# Designing a nanobody against a Parcubacteria methyltransferase domain

The target was a methyltransferase domain family protein from the Parcubacteria group.

Target sequence: MTNFTYEIKDLEAMSKANNYHNWVFDELKNFLGEKVAEIGAGNGNFSAFLLQSPNIKKLISVEPDKDICILYQQNISDSRAEIVNGFLGDIKDNYSNSFNSITYVNVLEHVADDKKELSYVYDCLKDEGRICIFVPALPFLYSEHDKSIGHFRRYTKKRLRKLLEESGFVVEKIKYFDIVGIFTWFMVYKILKMKPKPGNVSFYDKLIIPILRTIEQFIPLPVGKSLIAIGKKFNK

Starting nanobody, numbered sequentially along the chain: QVQLVESGGGLVQAEGSLRLSCLVSGDVGSLEVLGWYRQAPGKQREFVARILDESNIDYADSVRGRFTISKDNSKKTLYLQMGSLQPEDTAVYYCRLVSSRIYWGQGTQVTVSS

The two are predicted to dock like this:
Amino acid sequence: MTNFTYEIKDLEAMSKANNYHNWVFDELKNFLGEKVAEIGAGNGNFSAFLLQSPNIKKLISVEPDKDICILYQQNISDSRAEIVNGFLGDIKDNYSNSFNSITYVNVLEHVADDKKELSYVYDCLKDEGRICIFVPALPFLYSEHDKSIGHFRRYTKKRLRKLLEESGFVVEKIKYFDIVGIFTWFMVYKILKMKPKPGNVSFYDKLIIPILRTIEQFIPLPVGKSLIAIGKKFNK
Amino acid sequence: QVQLVESGGGLVQAEGSLRLSCLVSGDVGSLEVLGWYRQAPGKQREFVARILDESNIDYADSVRGRFTISKDNSKKTLYLQMGSLQPEDTAVYYCRLVSSRIYWGQGTQVTVSS
Repeated sequence: MTNFTYEIKDLEAMSKANNYHNWVFDELKNFLGEKVAEIGAGNGNFSAFLLQSPNIKKLISVEPDKDICILYQQNISDSRAEIVNGFLGDIKDNYSNSFNSITYVNVLEHVADDKKELSYVYDCLKDEGRICIFVPALPFLYSEHDKSIGHFRRYTKKRLRKLLEESGFVVEKIKYFDIVGIFTWFMVYKILKMKPKPGNVSFYDKLIIPILRTIEQFIPLPVGKSLIAIGKKFNK
Repeated sequence: QVQLVESGGGLVQAEGSLRLSCLVSGDVGSLEVLGWYRQAPGKQREFVARILDESNIDYADSVRGRFTISKDNSKKTLYLQMGSLQPEDTAVYYCRLVSSRIYWGQGTQVTVSS
């Protein structure tokens, strides 16, 4: 993957979504090891949630835009964290068999050749290492908003599982996330073609997400706006 | 909302100087990286200079020592002082602002004649 479209229009609204990001982090936290690569770190918004883990001893955040990397450095002061300007493919030779975990949170949908990208992940992970993925689901939800922010696709479980298995990973977890978000995404972005506002995101995050998270812990739902997947590299 | 308007471009002889300005209008928050990029005919847009504050300034190797980036927060204006201009500096110069969003200006033409 050599061209990564980054329109960060959603970053402003999502900065108010602390409960949502904590929910995503909690779904991933038990699969993180001591040395973690965060692909597509942006200005460090999700990095801050990853750094809540005391198990992480080193976080290598990777971001292709140098101007954004400068903002990351202003936002993230944790001594465990380092920002690297580039794509995983640019730095992979420095990190062969190096990471316990590599995260792709809202990143893989921006990658034109996701299979080639995962080959880089495989090479950079230690034996027993894990890739942790969070991506938009349900291709029928694909909208002008998705296109405007550089998404190539939304994923199905079948596609994501196949991608992981063909890349040499065993799927440890694959589940839908945020069923209520299906309706809000459909109405707001596909039908009305609106943009998120910080106040609306804050309301959804503060009131709806805690309830939805509690329900989804006890009653696994058959669909959701997003997918979470964990793939494990076994010794070959 | 946020708008970037460049000015100060024009035609100048080699070894000459120009000062580009970029007026930032709208609510830009408290933390942003401002920068200059340029695009010569038939080439891809390339980095020229960026500034976060007086202690965090970067230049492309091709302009280091000849160009000086600065900003005036009270006037909401980004500057590029260009000296010792060469024909290779001929390009459209764009202002870029990165904060929670990325903004681009429409560009100003700089032409350096021999």

All structures and effects on binding described here were computed, not measured.

## The CDR2 arginine and the loops around it

As a result of Arg50→Thr + Val98→Arg, predicted affinity fell sharply. In the starting binder, Arg50 of CDR2 lay against target Lys66, Asp67 and Ile70 and formed a salt bridge with Asp67, which Val98 of CDR3 also touched. The candidate could not be placed reliably on the target. Threonine cannot replace that salt bridge, and arginine may have crowded the valine's site, but the two effects were not separated.

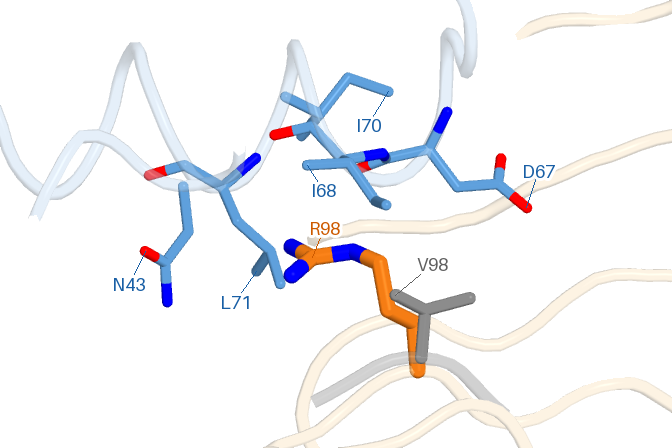
Val98→Arg overlaid on the baseline pose near target Asn43, Asp67, Ile68, Ile70 and Leu71, with the old side chain gray, the new one orange and target residues blue. Throughout, dashed lines are the polar contacts of just the one model drawn; the text counts only contacts that most of the models share.

On computed evidence, Arg50→Lys + Ile102→Tyr seemed to hurt binding badly. Binder Ile102 had rested on target Ile8, and the candidate had no dependable binding geometry. Lysine kept the charge at position 50 but lacked arginine's flat, hydrogen-bonding guanidinium group. Charge alone may have been insufficient, although the bulkier tyrosine could also have been responsible.

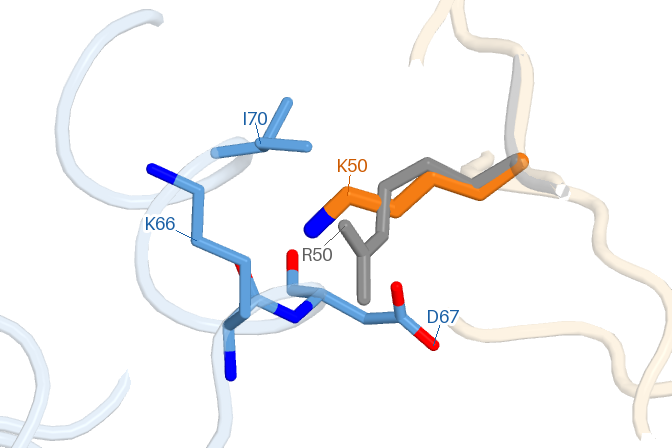
Arg50→Lys overlaid on the baseline pose beside target Lys66, Asp67 and Ile70.

With Leu31→Ile + Ser99→Gly, the target was expected to be held more tightly. In CDR1, Leu31 had contacted target Leu71 and Gln74, whereas isoleucine kept only Gln74. Binder position 99 grazed target Leu71 before and after. These contacts did not explain the gain, though glycine's flexibility may have eased the CDR3 backbone. Both edits entered the baseline.

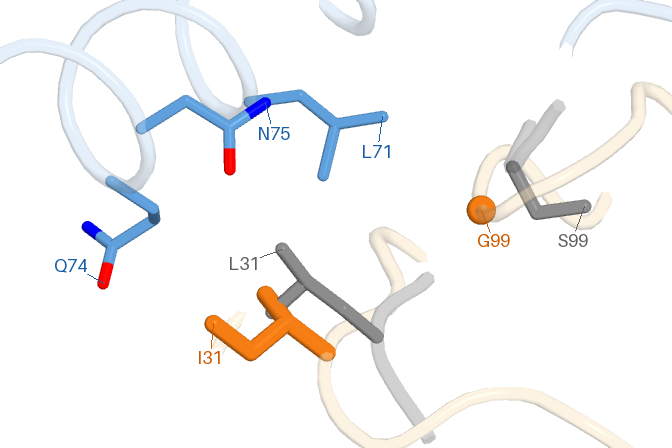
Leu31→Ile + Ser99→Gly with target Leu71, Gln74 and Asn75.

In models of the complex, the Arg50→Asp candidate bound far less favorably than the baseline. No reliable pose emerged. This lone edit showed that binder Arg50 mattered in itself: a short acidic side chain would give up the packing along target Lys66 and Ile70 and probably repel Asp67, the former salt-bridge partner.

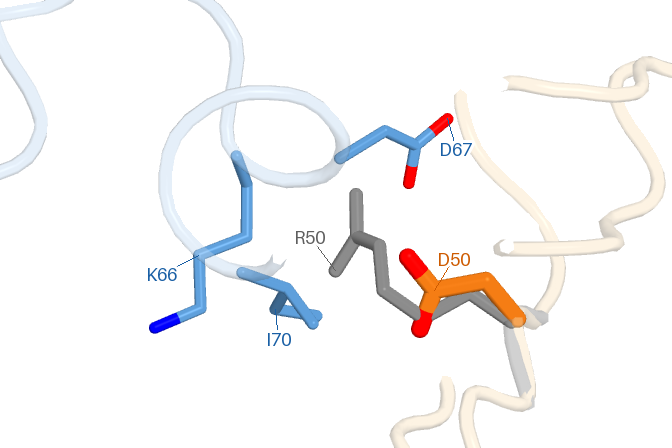
Arg50→Asp superimposed on the baseline pose with target Lys66, Asp67 and Ile70.

## The surface around target Ile70, Leu71 and Gln74

Swapping in Leu52→Arg + Arg101→Lys gave a much weaker predicted binder. Leu52 of CDR2 had covered target Ile70 and Gln74, while Arg101 of CDR3, initially paired with target Glu12, only brushed Lys9 in this baseline. The candidate's placement was uncertain. Bringing a charge against nonpolar Ile70 seemed the likelier cause, though neither edit was tested alone.

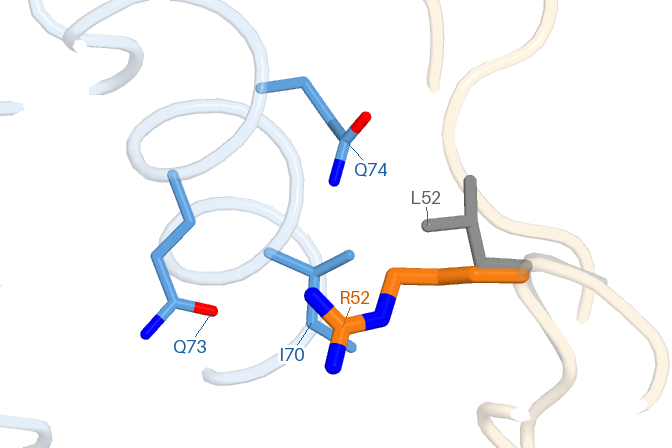
Leu52→Arg overlaid on the baseline pose near target Ile70, Gln73 and Gln74.

Computed affinity dropped steeply as a result of Leu52→Val + Val98→Met. Binder Val98 had been sitting against target Asp67 and Leu71, and the new contacts could not be assigned with confidence. Both edits preserved hydrophobicity, which pointed to shape: valine may have fallen short of target Ile70 and Gln74, or methionine may have been too long for its site.

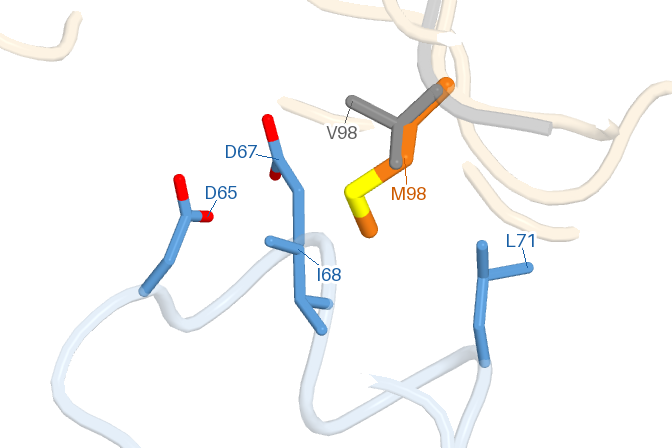
Val98→Met superimposed on the baseline pose with target Asp65, Asp67, Ile68 and Leu71.

The next edit, Glu32→Tyr, appeared to help modelled binding. This CDR1 position only skimmed target Leu71 with either side chain, so no new contact accounted for the improvement. The aromatic ring may instead have supported the loop's conformation. Tyr32 was carried forward.

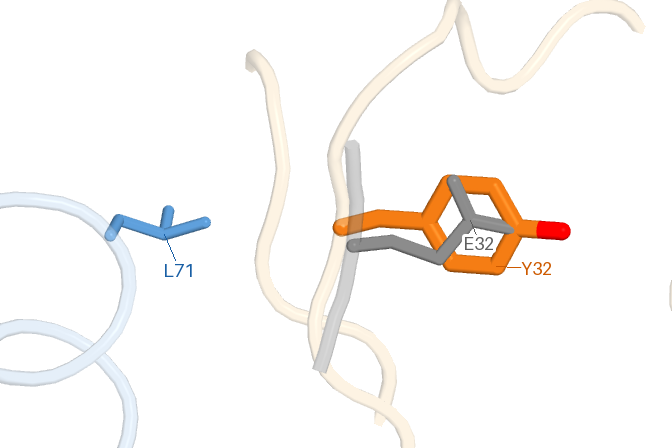
Glu32→Tyr beside target Leu71.

A binder carrying Ser55→Thr + Asn56→Ile + Ser100→Asp was predicted to grip the target more tightly. In CDR2, Ile56 settled against target Ile70, where asparagine had made no lasting contact, and position 55 stayed off the interface. In CDR3, Asp100 lost serine's faint contacts with target Asp10, Leu11 and Glu12. Extra hydrophobic cover over Ile70 was a plausible explanation, but no edit was isolated. All three joined the baseline.

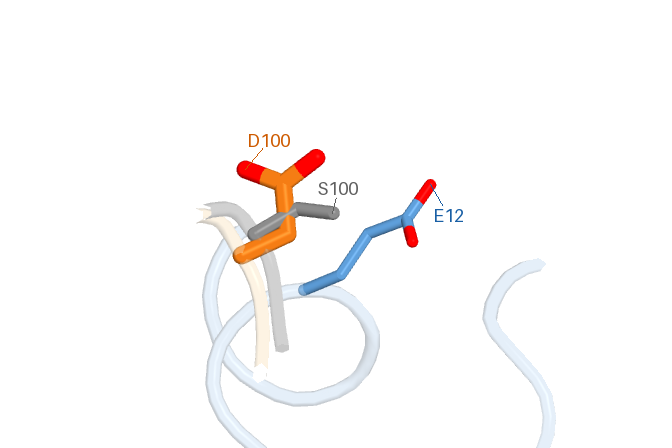
Ser100→Asp with target Glu12.

When modelled with the target, the Ile56→Lys + Gly99→Lys candidate bound less favorably than the baseline. Binder Lys56 still leaned on target Ile70, and Lys99 lightly touched target Leu11 and Asn43 as well as Leu71. Binder Asp100 gained a backbone-to-backbone hydrogen bond with target Leu11, and Arg101 a salt bridge with target Asp10. These additions may have been outweighed by a poorer hydrophobic partner for Ile70 or by the loss of glycine's flexibility.

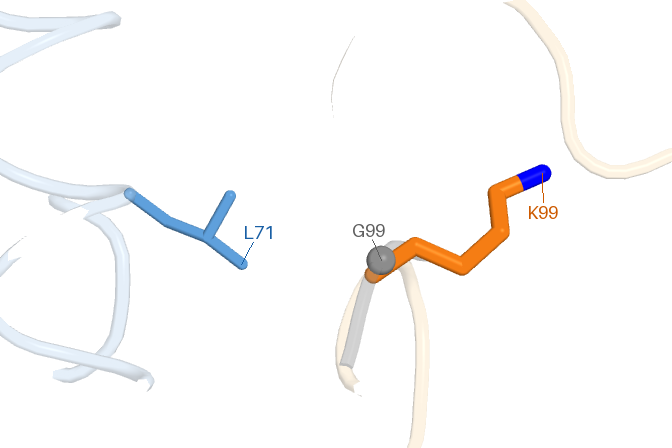
Gly99→Lys beside target Leu71.

## The target's acidic pair and adjoining helix

With Ile31→Asp + Arg96→Lys swapped in, the binder ended up far weaker in the prediction. Lys96 of CDR3 retained arginine's salt bridges to target Asp65 and Asp67. Binder Asp31, however, lost isoleucine's packing against target Gln74 and merely grazed Leu71. The lost packing could explain the decline, but lysine's salt bridges may also have been poorer substitutes than they looked.

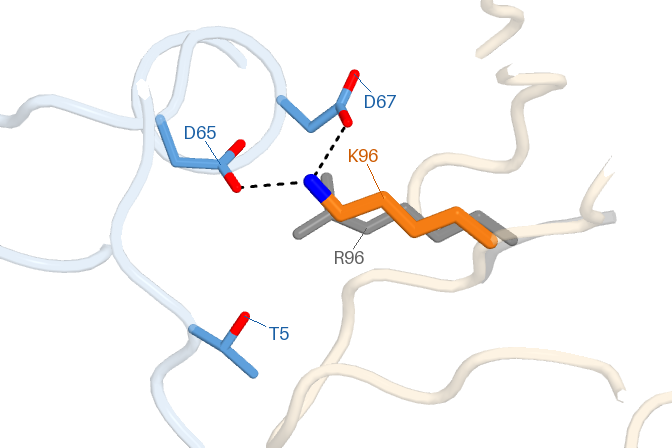
Arg96→Lys with target Thr5, Asp65 and Asp67.

As a result of Leu52→Ile, predicted affinity decreased. Isoleucine kept the contact with target Ile70 but lost Gln74, and binder Ile56 also came away from Ile70. Because leucine and isoleucine are isomers, the result suggested that branching closer to the backbone was enough to disturb the packing of both CDR2 residues.

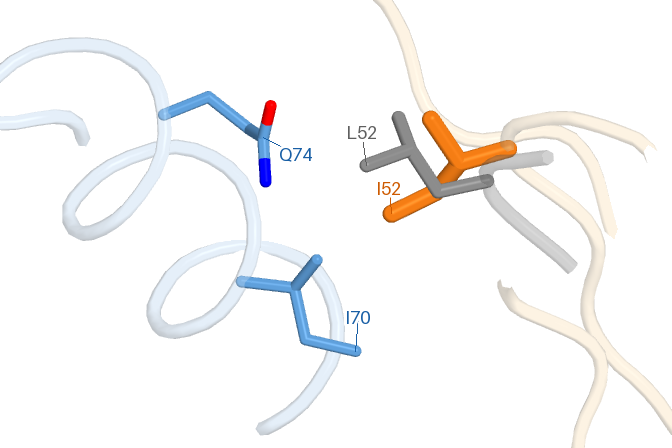
Leu52→Ile with target Ile70 and Gln74.

The pair Leu52→Asn + Arg101→Pro seemed to damage computed binding severely. Binder Asn52 scarcely reached target Ile70 and Gln74, binder Arg50 lost its contact with Ile70, and binder Val33 lost target Leu71. Pro101 met target Lys9 where arginine had had no stable partner, and binder Val98 and Ile102 picked up target Ile68. The new contacts apparently could not offset the loosened packing around Ile70 and Leu71.

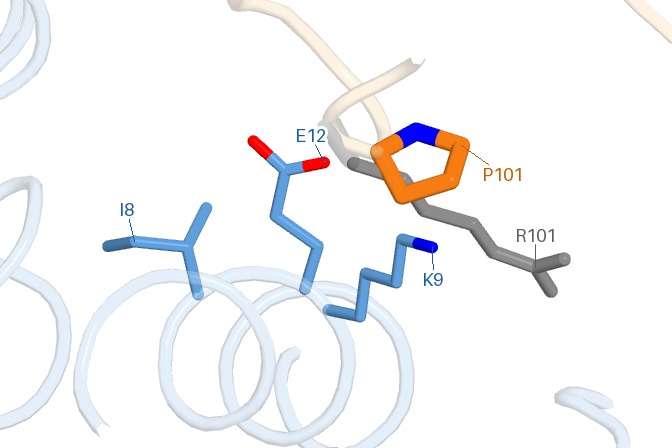
Arg101→Pro near target Ile8, Lys9 and Glu12.

## CDR3 and the target's N-terminal segment

With Arg101→Leu, the target was expected to be held about as tightly as before. Unlike the disengaged arginine, leucine rested against target Glu12, and binder Val98 gained a contact with target Ile68. A nonpolar side chain probably had little to gain beside an acidic one. The baseline kept Arg101.

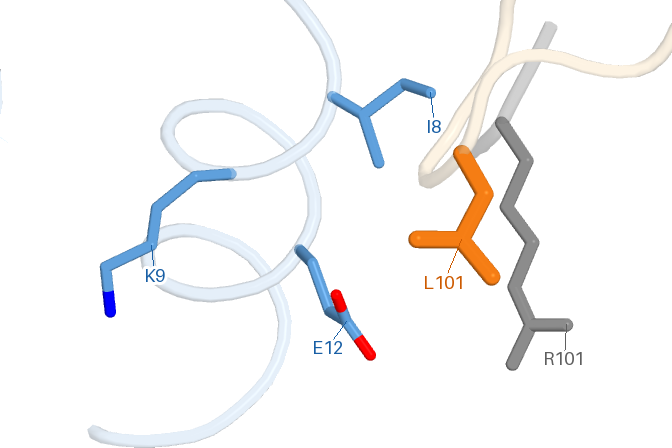
Arg101→Leu near target Ile8, Lys9 and Glu12.

## CDR1 and target Leu71

In the modelled complex, the Tyr32→Trp + Val33→Gln + Arg101→Leu candidate bound far less favorably than the baseline. It had no well-defined pose. Since Arg101→Leu alone had been roughly neutral, suspicion fell on CDR1. Binder Val33 had nestled against target Asp67, Ile70 and Leu71, a largely nonpolar site that might reject the longer, polar glutamine. Tryptophan's bulk could also have contributed.

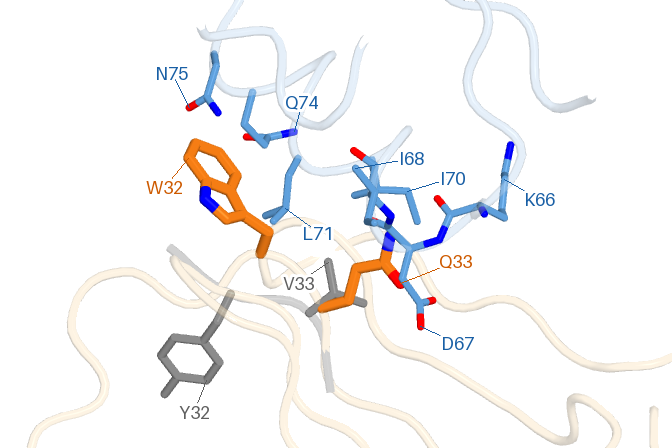
Tyr32→Trp + Val33→Gln overlaid on the baseline pose with target Lys66, Asp67, Ile68, Ile70, Leu71, Gln74 and Asn75.

Swapping in Tyr32→Leu left a much weaker predicted binder. Tyrosine had made only glancing contact with target Leu71, yet the leucine candidate could not be positioned reliably, a loss the contacts did not explain. Even glutamate had supported a defined complex, so tyrosine's advantage was unlikely to be simple hydrophobicity or the removal of a charge.

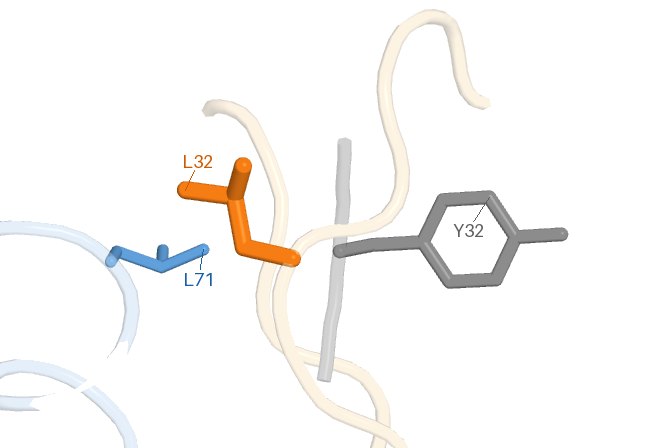
Tyr32→Leu superimposed on the baseline pose beside target Leu71.

## The whole interface

The best design carried Leu31→Ile + Glu32→Tyr + Ser55→Thr + Asn56→Ile + Ser99→Gly + Ser100→Asp. It was predicted to bind far better than the starting nanobody, and its interface was modelled with confidence.

Final sequence: QVQLVESGGGLVQAEGSLRLSCLVSGDVGSIYVLGWYRQAPGKQREFVARILDETIIDYADSVRGRFTISKDNSKKTLYLQMGSLQPEDTAVYYCRLVGDRIYWGQGTQVTVSS

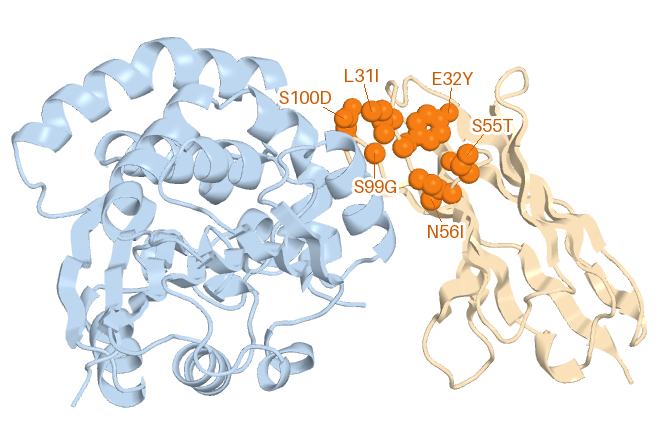
The final complex, with the target pale blue, the binder pale orange and side chains that differ from the start shown as orange spheres.

The predictions favored a binder that met target Asp65 and Asp67 with positive charge and covered the adjoining helix with well-fitted aliphatic side chains. On the binder, Arg96 bridged both aspartates, Arg50 paired with Asp67, and framework Tyr37, which was never edited, hydrogen-bonded to it. Compact Val33 and Val98 lay against the helix, Leu52 and Ile56 covered target Ile70, and Ile31 and Leu52 met target Gln74. Tyrosine was preferred at binder position 32 despite its minimal contact.

The predictions argued against an acid at binder position 50, leucine at 32, and even a conservative replacement of Leu52. Longer side chains at 33 or 98, aspartate at 31, and lysine at 50, 56, 96 or 99 were also suspect, though only from combined edits. Candidates that added contacts to target residues 9 to 12 brought no predicted gain, so preserving the fit on the helix appeared to matter more than extending the interface.